# Point mutations in a nanobody designed against an OmpR/PhoB-type domain-containing protein

The target is an OmpR/PhoB-type domain-containing protein from Actinomycetes.

Target sequence: MDGVPVERWRAGKARNLFQFLVLNRGHVVPRERLYEVLWPDSDTDRSTSLKVAAHALRQILGSCPGGTGVEIVYQDVGYLLRCAEICIDTEEFEAAVDAAREAERTGDTGAALAAHHRAISLYQGDFLNGETADWVDEQRQWTRAMVLRSLHHLRADAMLRDDPRAVVTWCRRILSVDPYQEEAYQNLLVVHGMLGELGQVRSWYDLCVQRLRDGLDVGPTGRTRQIRDLALTGRLRGRRASAPRPASPRRPAARGLQPLSLTA

Starting nanobody, numbered sequentially along the chain: QLQLVESGGGLVQAGGSLRLSCTASGRSNYMGWFRQGPGKEREFVALIDFSGDIIYYADSVKGRFTISRDNAKNTLYLQMNSLKSEDTAVYYCAAGDGFFIWSFLYDYWGKGTRVTVSS

The two are predicted to dock like this:
């Protein structure tokens, strides 16, 4: 009845210990409090269990080069988490993400964009880079998802402001985090096509094909090929990003053939 | 082949409200509303992605209009409050797989539903 590896079982309590020490960072957490929080049943040999969890946590932290500023210290009656600027940056990152969601909820576009800018500026790379424990992977995936979410918002704002250079910037940043996001390639093809930068259209399309083939064993969608063709045949050149080009200005208003005096 | 059917248009007094619906025959990653007023170009109104995480509005409708979707029913909504005479237009539902505000990049369109705001 042991479908769960022993290493994962031990890391589960190590994760809980880490999370609780993070909540109390900078303060010694007494053993008795850790017993109550992590093993609320009084029948457990909690002293041995805590030592095992602390040992496992130290092994994980010691094996991670990117987490050199995080350590667990035993002092007097309990454990203390010492956390460098990396932990501080993580808290500031989470605060920026929360501020962005709140500003979005209240409709404050300026505050939302400012918070998204702050979130991406605080992203220093993967959480505890090099560590492979399941709970570190979960945190790393969450951080990547939040960075991508912020970048998507900044790209959308740039599109709505008709700022093609900003769209390119944010699409490049998206691809540095997720090189398989085909939507980012599509936006790059459109914007470079609008600017008449056909060499960039070819380069980004070729990179899209290469990365999808090499990483996922698939080709680009038909939509991506259609966008490439529109861009390379000059059909996108000079179009404004924010306004559709009307098919004909001669369409009468709802008032019939009123003299709207539309010219083709 | 995705089919889109709008409903909910009609005549409403200024300051009133309407709710537009758009039923799709299948899934799409992005759905949006566009509108075309008398003698005007078709313009972007609102966009929502499949998860509802990415929502954007044209400046002219922010704070008054709310876009939402019910993925179980493949239905897109536009709640329009505090309507003004300049909101008078034919409203079109659009669907696509990429995040675009450019109408020419959408493959699938409804036939539109007319909204008239009287003073």
């Amino acid at each position: 009845m042991d479908g769960v590896p022993v290493e994962r079982w031990r890391a589960g309590k190590a994760r809980n210990l880490f999370q609780f020490l993070v909540l109390n960072r900078g303060h010694v957490v007494p053993r008795e409090r850790l017993y109550e929080v992590l093993w609320p049943d009084s029948d457990t040999d909690r002293s041995t269990s805590l030592k095992v969890a602390a040992h496992a946590l130290r092994q994980i932290l010691g094996s991670c080069p990117g987490g050199t500023g995080v350590e667990i210290v035993y002092q007097d009656v309990g454990y203390l988490l010492r956390c460098a600027e990396i932990c501080i940056d993580t808290e500031e990152f989470e605060a920026a993400v929360d501020a962005a969601r709140e500003a979005e909820r209240t409709g404050d576009t300026g505050a939302a964009l400012a918070a998204h800018h702050r979130a991406i500026s605080l992203y220093q790379g993967d959480f505890l880079n090099g560590e492979t424990a399941d709970w570190v992977d979960e945190q790393r995936q969450w951080t990547r998802a939040m960075v991508l979410r912020s970048l998507h918002h900044l790209r959308a704002d740039a599109m709505l402001r008709d700022d093609p250079r900003a769209v390119v910037t944010w699409c490049r940043r998206i691809l540095s985090v997720d090189p398989y996001q085909e939507e980012a390639y599509q936006n790059l093809l459109v914007v470079h096509g609008m600017l008449g930068e056909l060499g960039q259209v070819r380069s980004w399309y070729d990179l899209c094909v290469q990365r999808l083939r090499d990483g996922l064993d698939v080709g680009p969608t038909g939509r991506t090929r259609q966008i490439r063709d529109l861009a390379l045949t000059g059909r996108l050149r000079g179009r404004r990003a924010s306004a559709p080009r009307p098919a004909s200005p001669r369409r009468p208003a709802a008032r019939g053939l009123q003299p709207l005096s539309l010219t083709a | 082949q995705l089919q889109l059917v709008e409903s909910g248009g009609g005549l409403v007094q200024a300051g009133g409200s309407l709710r537009l619906s758009c039923t799709a025959s299948g899934r799409s990653n992005y759905m949006g509303w566009f509108r075309q007023g008398p003698g005007k170009e078709r313009e972007f109104v609102a966009l929502i992605d499949f998860s509802g995480d990415i929502i954007y509005y044209a400046d002219s409708v922010k704070g008054r209009f709310t876009i939402s979707r019910d993925n179980a029913k493949n239905t897109l909504y536009l709640q329009m409050n505090s309507l003004k005479s300049e909101d008078t237009a034919v409203y079109y539902c659009a669907a696509g797989d990429g995040f675009f505000i450019w109408s020419f990049l959408y493959d699938y369109w409804g036939k539109g539903t007319r909204v008239t705001v009287s003073s």

All structures and binding effects described here are computed, and none has been measured experimentally.

## W102I

The first candidate introduces W102I into CDR3 of the starting nanobody, the initial template, and is predicted to bind worse. W102 rests against target M159, V190, M194 and A241, whereas the isoleucine variant cannot be placed reliably on the target. The smaller side chain probably fails to span this broad nonpolar patch, and the template keeps W102.

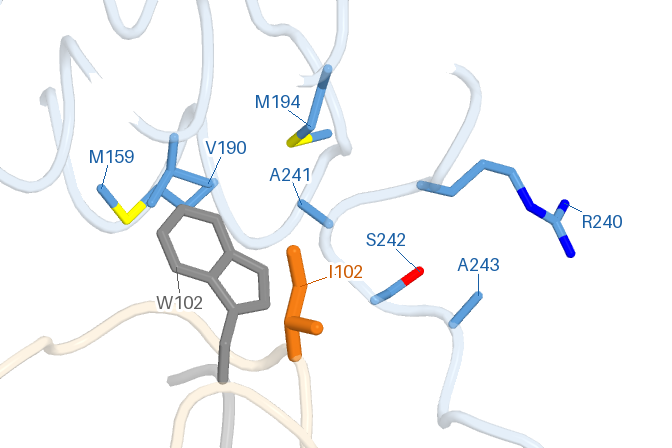
W102I near target M159, V190, M194 and A241, with the old side chain in gray, the new one in orange and target residues in blue. The close-ups each come from a single predicted structure, whose polar contacts are dashed; the text counts only contacts that most of the models share.

## L105I

L105I, also in CDR3, is predicted to be tolerated. Isoleucine retains the packing against target V190 and the backbone hydrogen bond to target R223, but no longer packs against that arginine. The nanobody shifts and brings its D53 against target R149, which may offset the loss. With no net gain, the mutation is not carried forward.

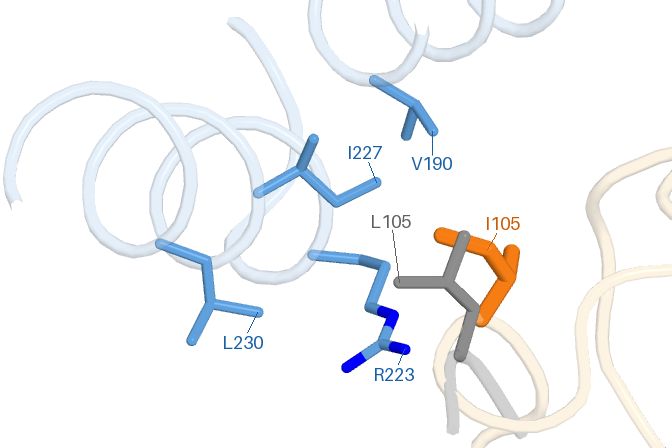
L105I beside target V190, R223, I227 and L230.

## D53R

Reversing a CDR2 charge with D53R is predicted to impair binding. D53 only grazes target R101, R149 and H153, and the arginine variant has no dependable binding mode. Repulsion from the target's arginines is a plausible cause, so even a peripheral residue may need a compatible charge. D53 stays.

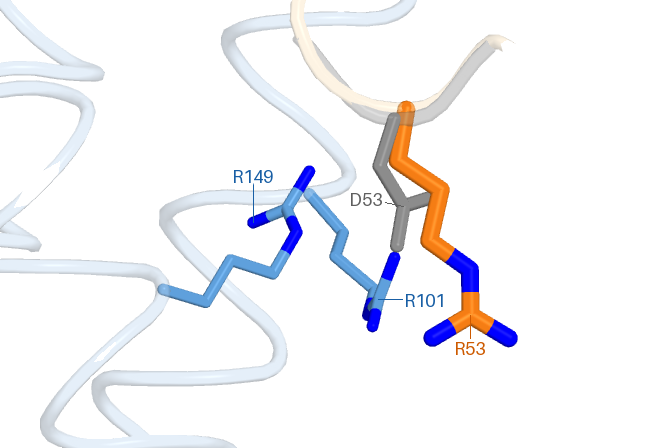
D53R laid onto the template's pose, near target R101 and R149.

## I101T

The CDR3 mutation I101T leaves predicted binding essentially unchanged. Isoleucine contacts target M159, L160 and A241, while the smaller, more polar threonine reaches only L160 in a shifted pose. The lost packing therefore appears dispensable, but the candidate offers no advantage and is not adopted.

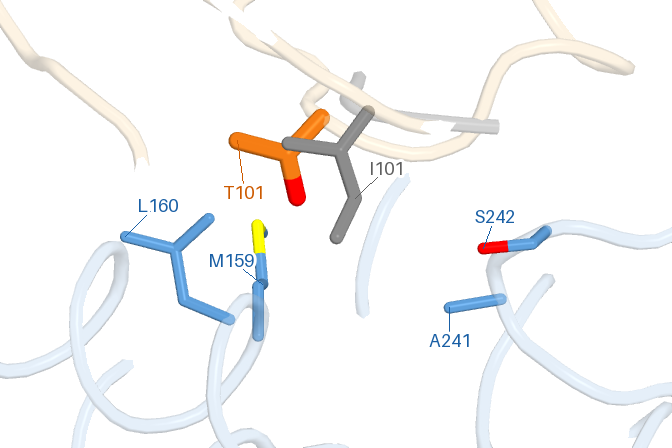
I101T with target M159, L160 and A241.

## Y56D

Y56D, at the end of CDR2, is predicted to be severely damaging. The tyrosine hydrogen-bonds to both the side chain and backbone of target H153 and lies along that helix against H153, A156 and L160. With aspartate, the modelled complex becomes uncertain. A short, charged side chain probably cannot match the ring's reach or cover the nonpolar helix face, and Y56 is retained.

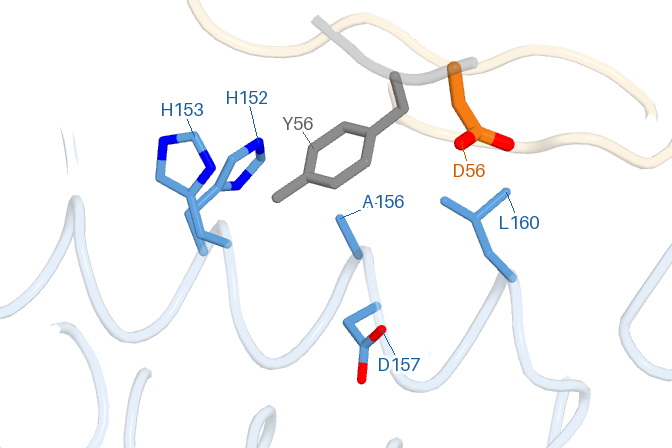
Y56D alongside target H153, A156, D157 and L160.

## G52D

The candidate with G52D in CDR2 is superior to the template by the score. Neither the glycine nor the aspartate makes a persistent target contact in this comparison, so direct contacts do not explain the gain. The pose does shift, which suggests an indirect effect, perhaps through the shape of the loop. This candidate becomes the template.

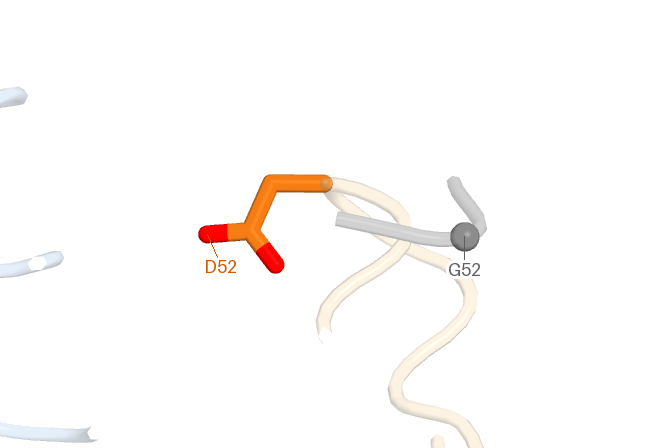
G52D, with the previous binder laid onto the new pose and no target residue close enough to be drawn.

## L105D

On the G52D template, L105D is expected to hurt binding greatly. Here the leucine sits against target V190 and I227, with its backbone hydrogen-bonded to target R223. No convincing arrangement emerges for the aspartate variant. Given that isoleucine is tolerated, the site seems to accept a change of hydrophobic shape but not a carboxylate among nonpolar neighbours. The template keeps L105.

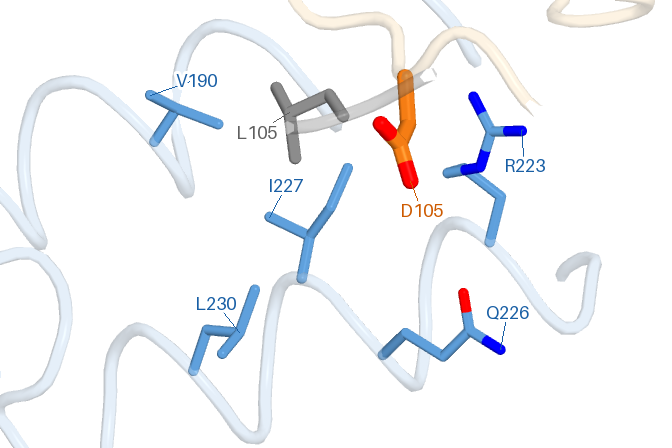
L105D laid onto the template's pose, near target V190, R223 and I227.

## Y30R

In CDR1, Y30R is predicted to be neutral. Tyrosine both hydrogen-bonds to and packs against target E183, and arginine replaces these interactions with a salt bridge to the same residue. The charge pair apparently only compensates for what the ring provides, and Y30 remains.

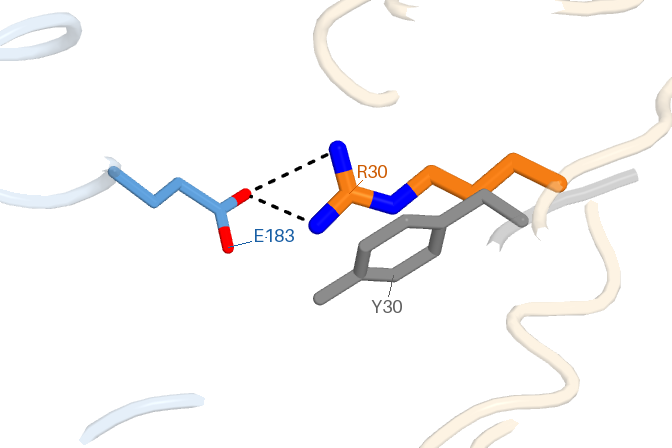
Y30R next to target E183.

## G98A

Adding a methyl group to CDR3 through G98A is predicted to improve binding. Glycine hardly reaches target E183, whereas alanine packs against it. Its binder neighbours also gain contacts: the F99 backbone hydrogen-bonds to target N187, and F100 meets target V190. Alanine may both fill a small gap and restrain the loop in a favorable shape. The mutation joins G52D in the template.

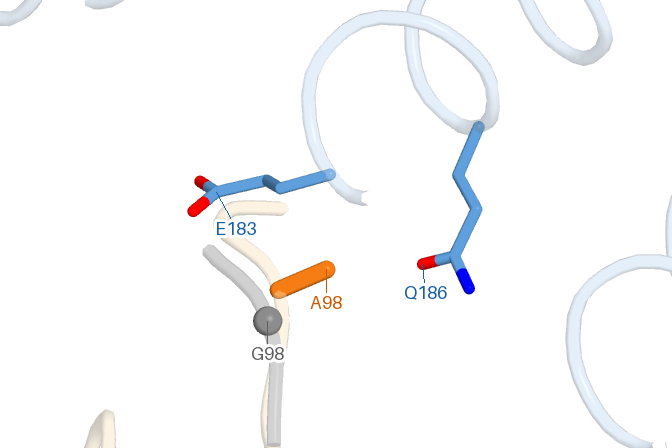
G98A with target E183 and Q186.

## Y30K

Against the updated template, Y30K is inferior by the score. Lysine forms a salt bridge with target E183 in place of the tyrosine's hydrogen bond and packing, and the nanobody moves. Binder W102 gains contact with target V191, but binder A98 loses its packing against E183, and binder F99 withdraws from target A156 and M159.

Neither positive residue tried here outperforms tyrosine. Lysine may fare worse because it disturbs CDR3 packing, although arginine was assessed on a template without A98. Y30 is again retained.

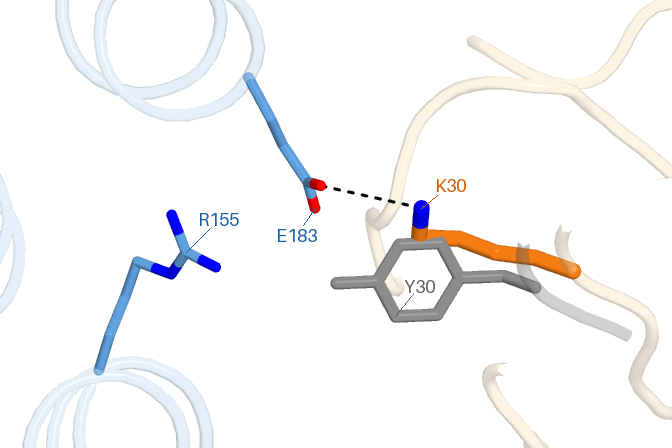
Y30K near target R155 and E183.

## I54S

The CDR2 mutation I54S is predicted to be advantageous. Isoleucine simply leans on target R149 and H153, while serine hydrogen-bonds to both and still packs against H153. Binder Y56 also recovers its packing against H153, although binder D52 gives up a hydrogen bond to target H152 that it makes in the current template. A small hydroxyl group appears to suit this polar stretch of helix better than a branched hydrocarbon. I54S is carried forward with G52D and G98A.

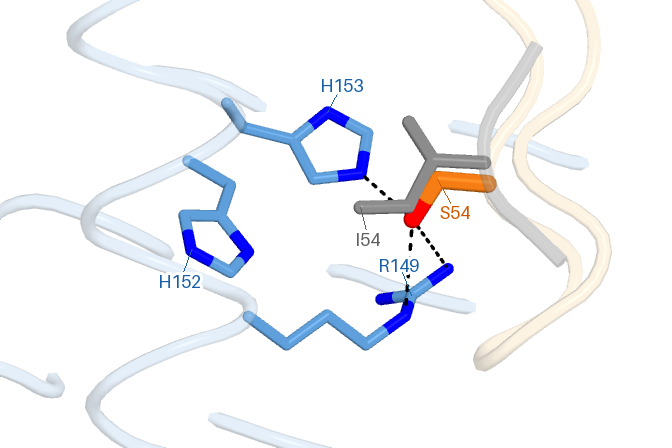
I54S beside target R149, H152 and H153.

## F100K

With F100K in CDR3, the nanobody is predicted to bind far worse. The phenyl ring lies against target Q186, V190 and I227, whereas lysine puts a positive charge close to target R223. As the pose shifts, binder Y30 stops packing against target E183, and binder D52 and F99 lose their backbone hydrogen bonds to target R149 and N187, respectively.

Binder D52 gains a salt bridge with R149, and binder W102 reaches target V191. Lost ring packing and charge repulsion probably outweigh these gains, and the template keeps F100.

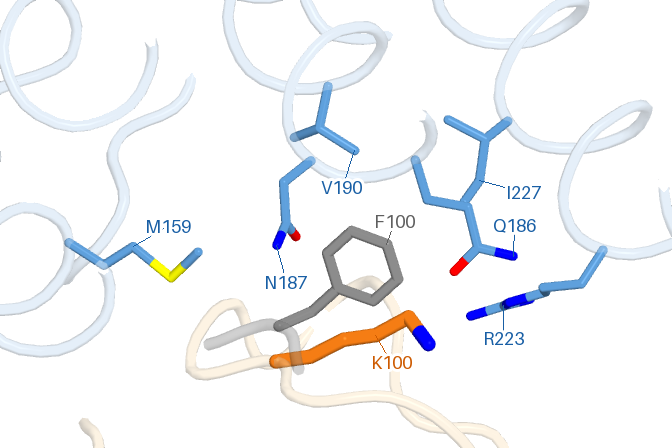
F100K among target Q186, V190, R223 and I227.

## D97S

D97S, near the start of CDR3, is expected neither to help nor to hurt. Aspartate makes only marginal contact with target E183, and serine merely brushes target E183 and Q186 in a shifted pose. The side chain seems to contribute little to the interface in either form, and the template is unchanged.

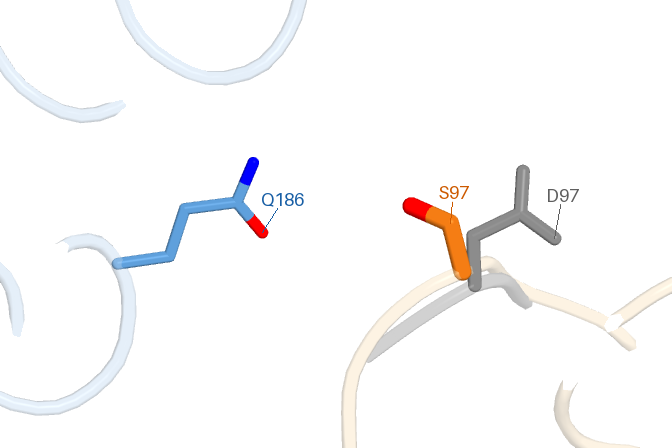
D97S near target Q186.

## F100H

F100H is predicted to impair binding, though less severely than F100K. Histidine hydrogen-bonds to target Q186 and N187 and still packs against Q186, but lacks the phenylalanine's contacts with target V190 and I227. In the altered pose, binder L105 moves from V190 to I227, and the backbone hydrogen bonds of binder D52 to target R149 and binder F99 to N187 are again lost. Both mutations at this position suggest that nonpolar packing matters more than added polar interactions. F100 is retained.

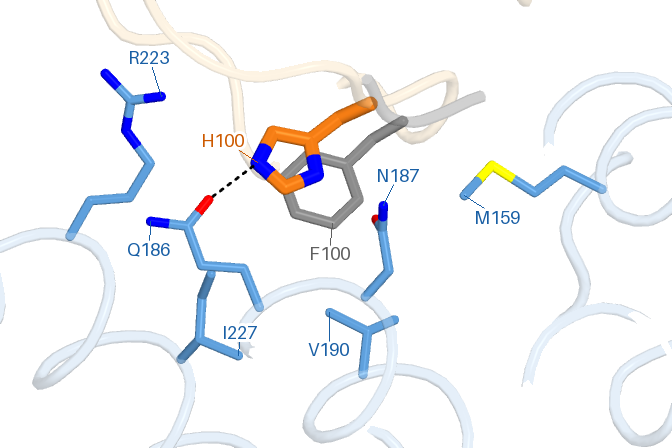
F100H with target Q186, N187, V190 and I227.

## G52D, I54S and G98A combined

The best design in the series carries G52D, I54S and G98A. It is predicted to bind far better than the starting nanobody, and its interface is modelled with confidence.

Final sequence: QLQLVESGGGLVQAGGSLRLSCTASGRSNYMGWFRQGPGKEREFVALIDFSDDSIYYADSVKGRFTISRDNAKNTLYLQMNSLKSEDTAVYYCAAGDAFFIWSFLYDYWGKGTRVTVSS

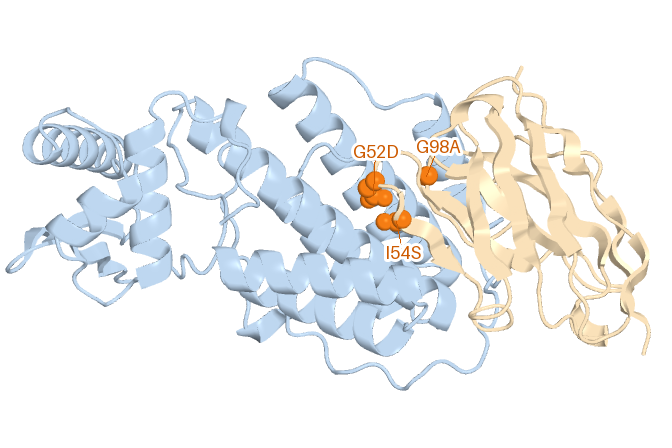
The whole final complex, with the target in pale blue, the binder in pale orange and the side chains introduced by G52D, I54S and G98A as orange spheres.

The predictions favor a hydrophobic CDR3 spread across the target's helices. Binder position 100 does best with a nonpolar ring against target Q186, V190 and I227. Position 102 favors a large aromatic against target M159, V190 and M194, and position 105 an aliphatic side chain against V190. Alanine is preferred to glycine at 98, while 97 and 101 tolerate the small polar residues tried. Binder F99 and F104 add packing, D107 pairs with target R223 and K62 hydrogen-bonds to target T109, but no candidate tests their importance.

Along the target helix bearing R149, H153 and A156, the favored binder has tyrosine at 56, a small hydrogen-bonding residue at 54 and aspartate at 52, although the reason for that last preference is uncertain. At binder position 30, a salt bridge to target E183 offers no predicted advantage over tyrosine.

The changes most strongly disfavored replace a packing residue at binder position 56, 100 or 105 with a charged one. The predictions also argue against shrinking W102, using a polar ring at 100, or placing a positive charge at 53 near the target's arginines.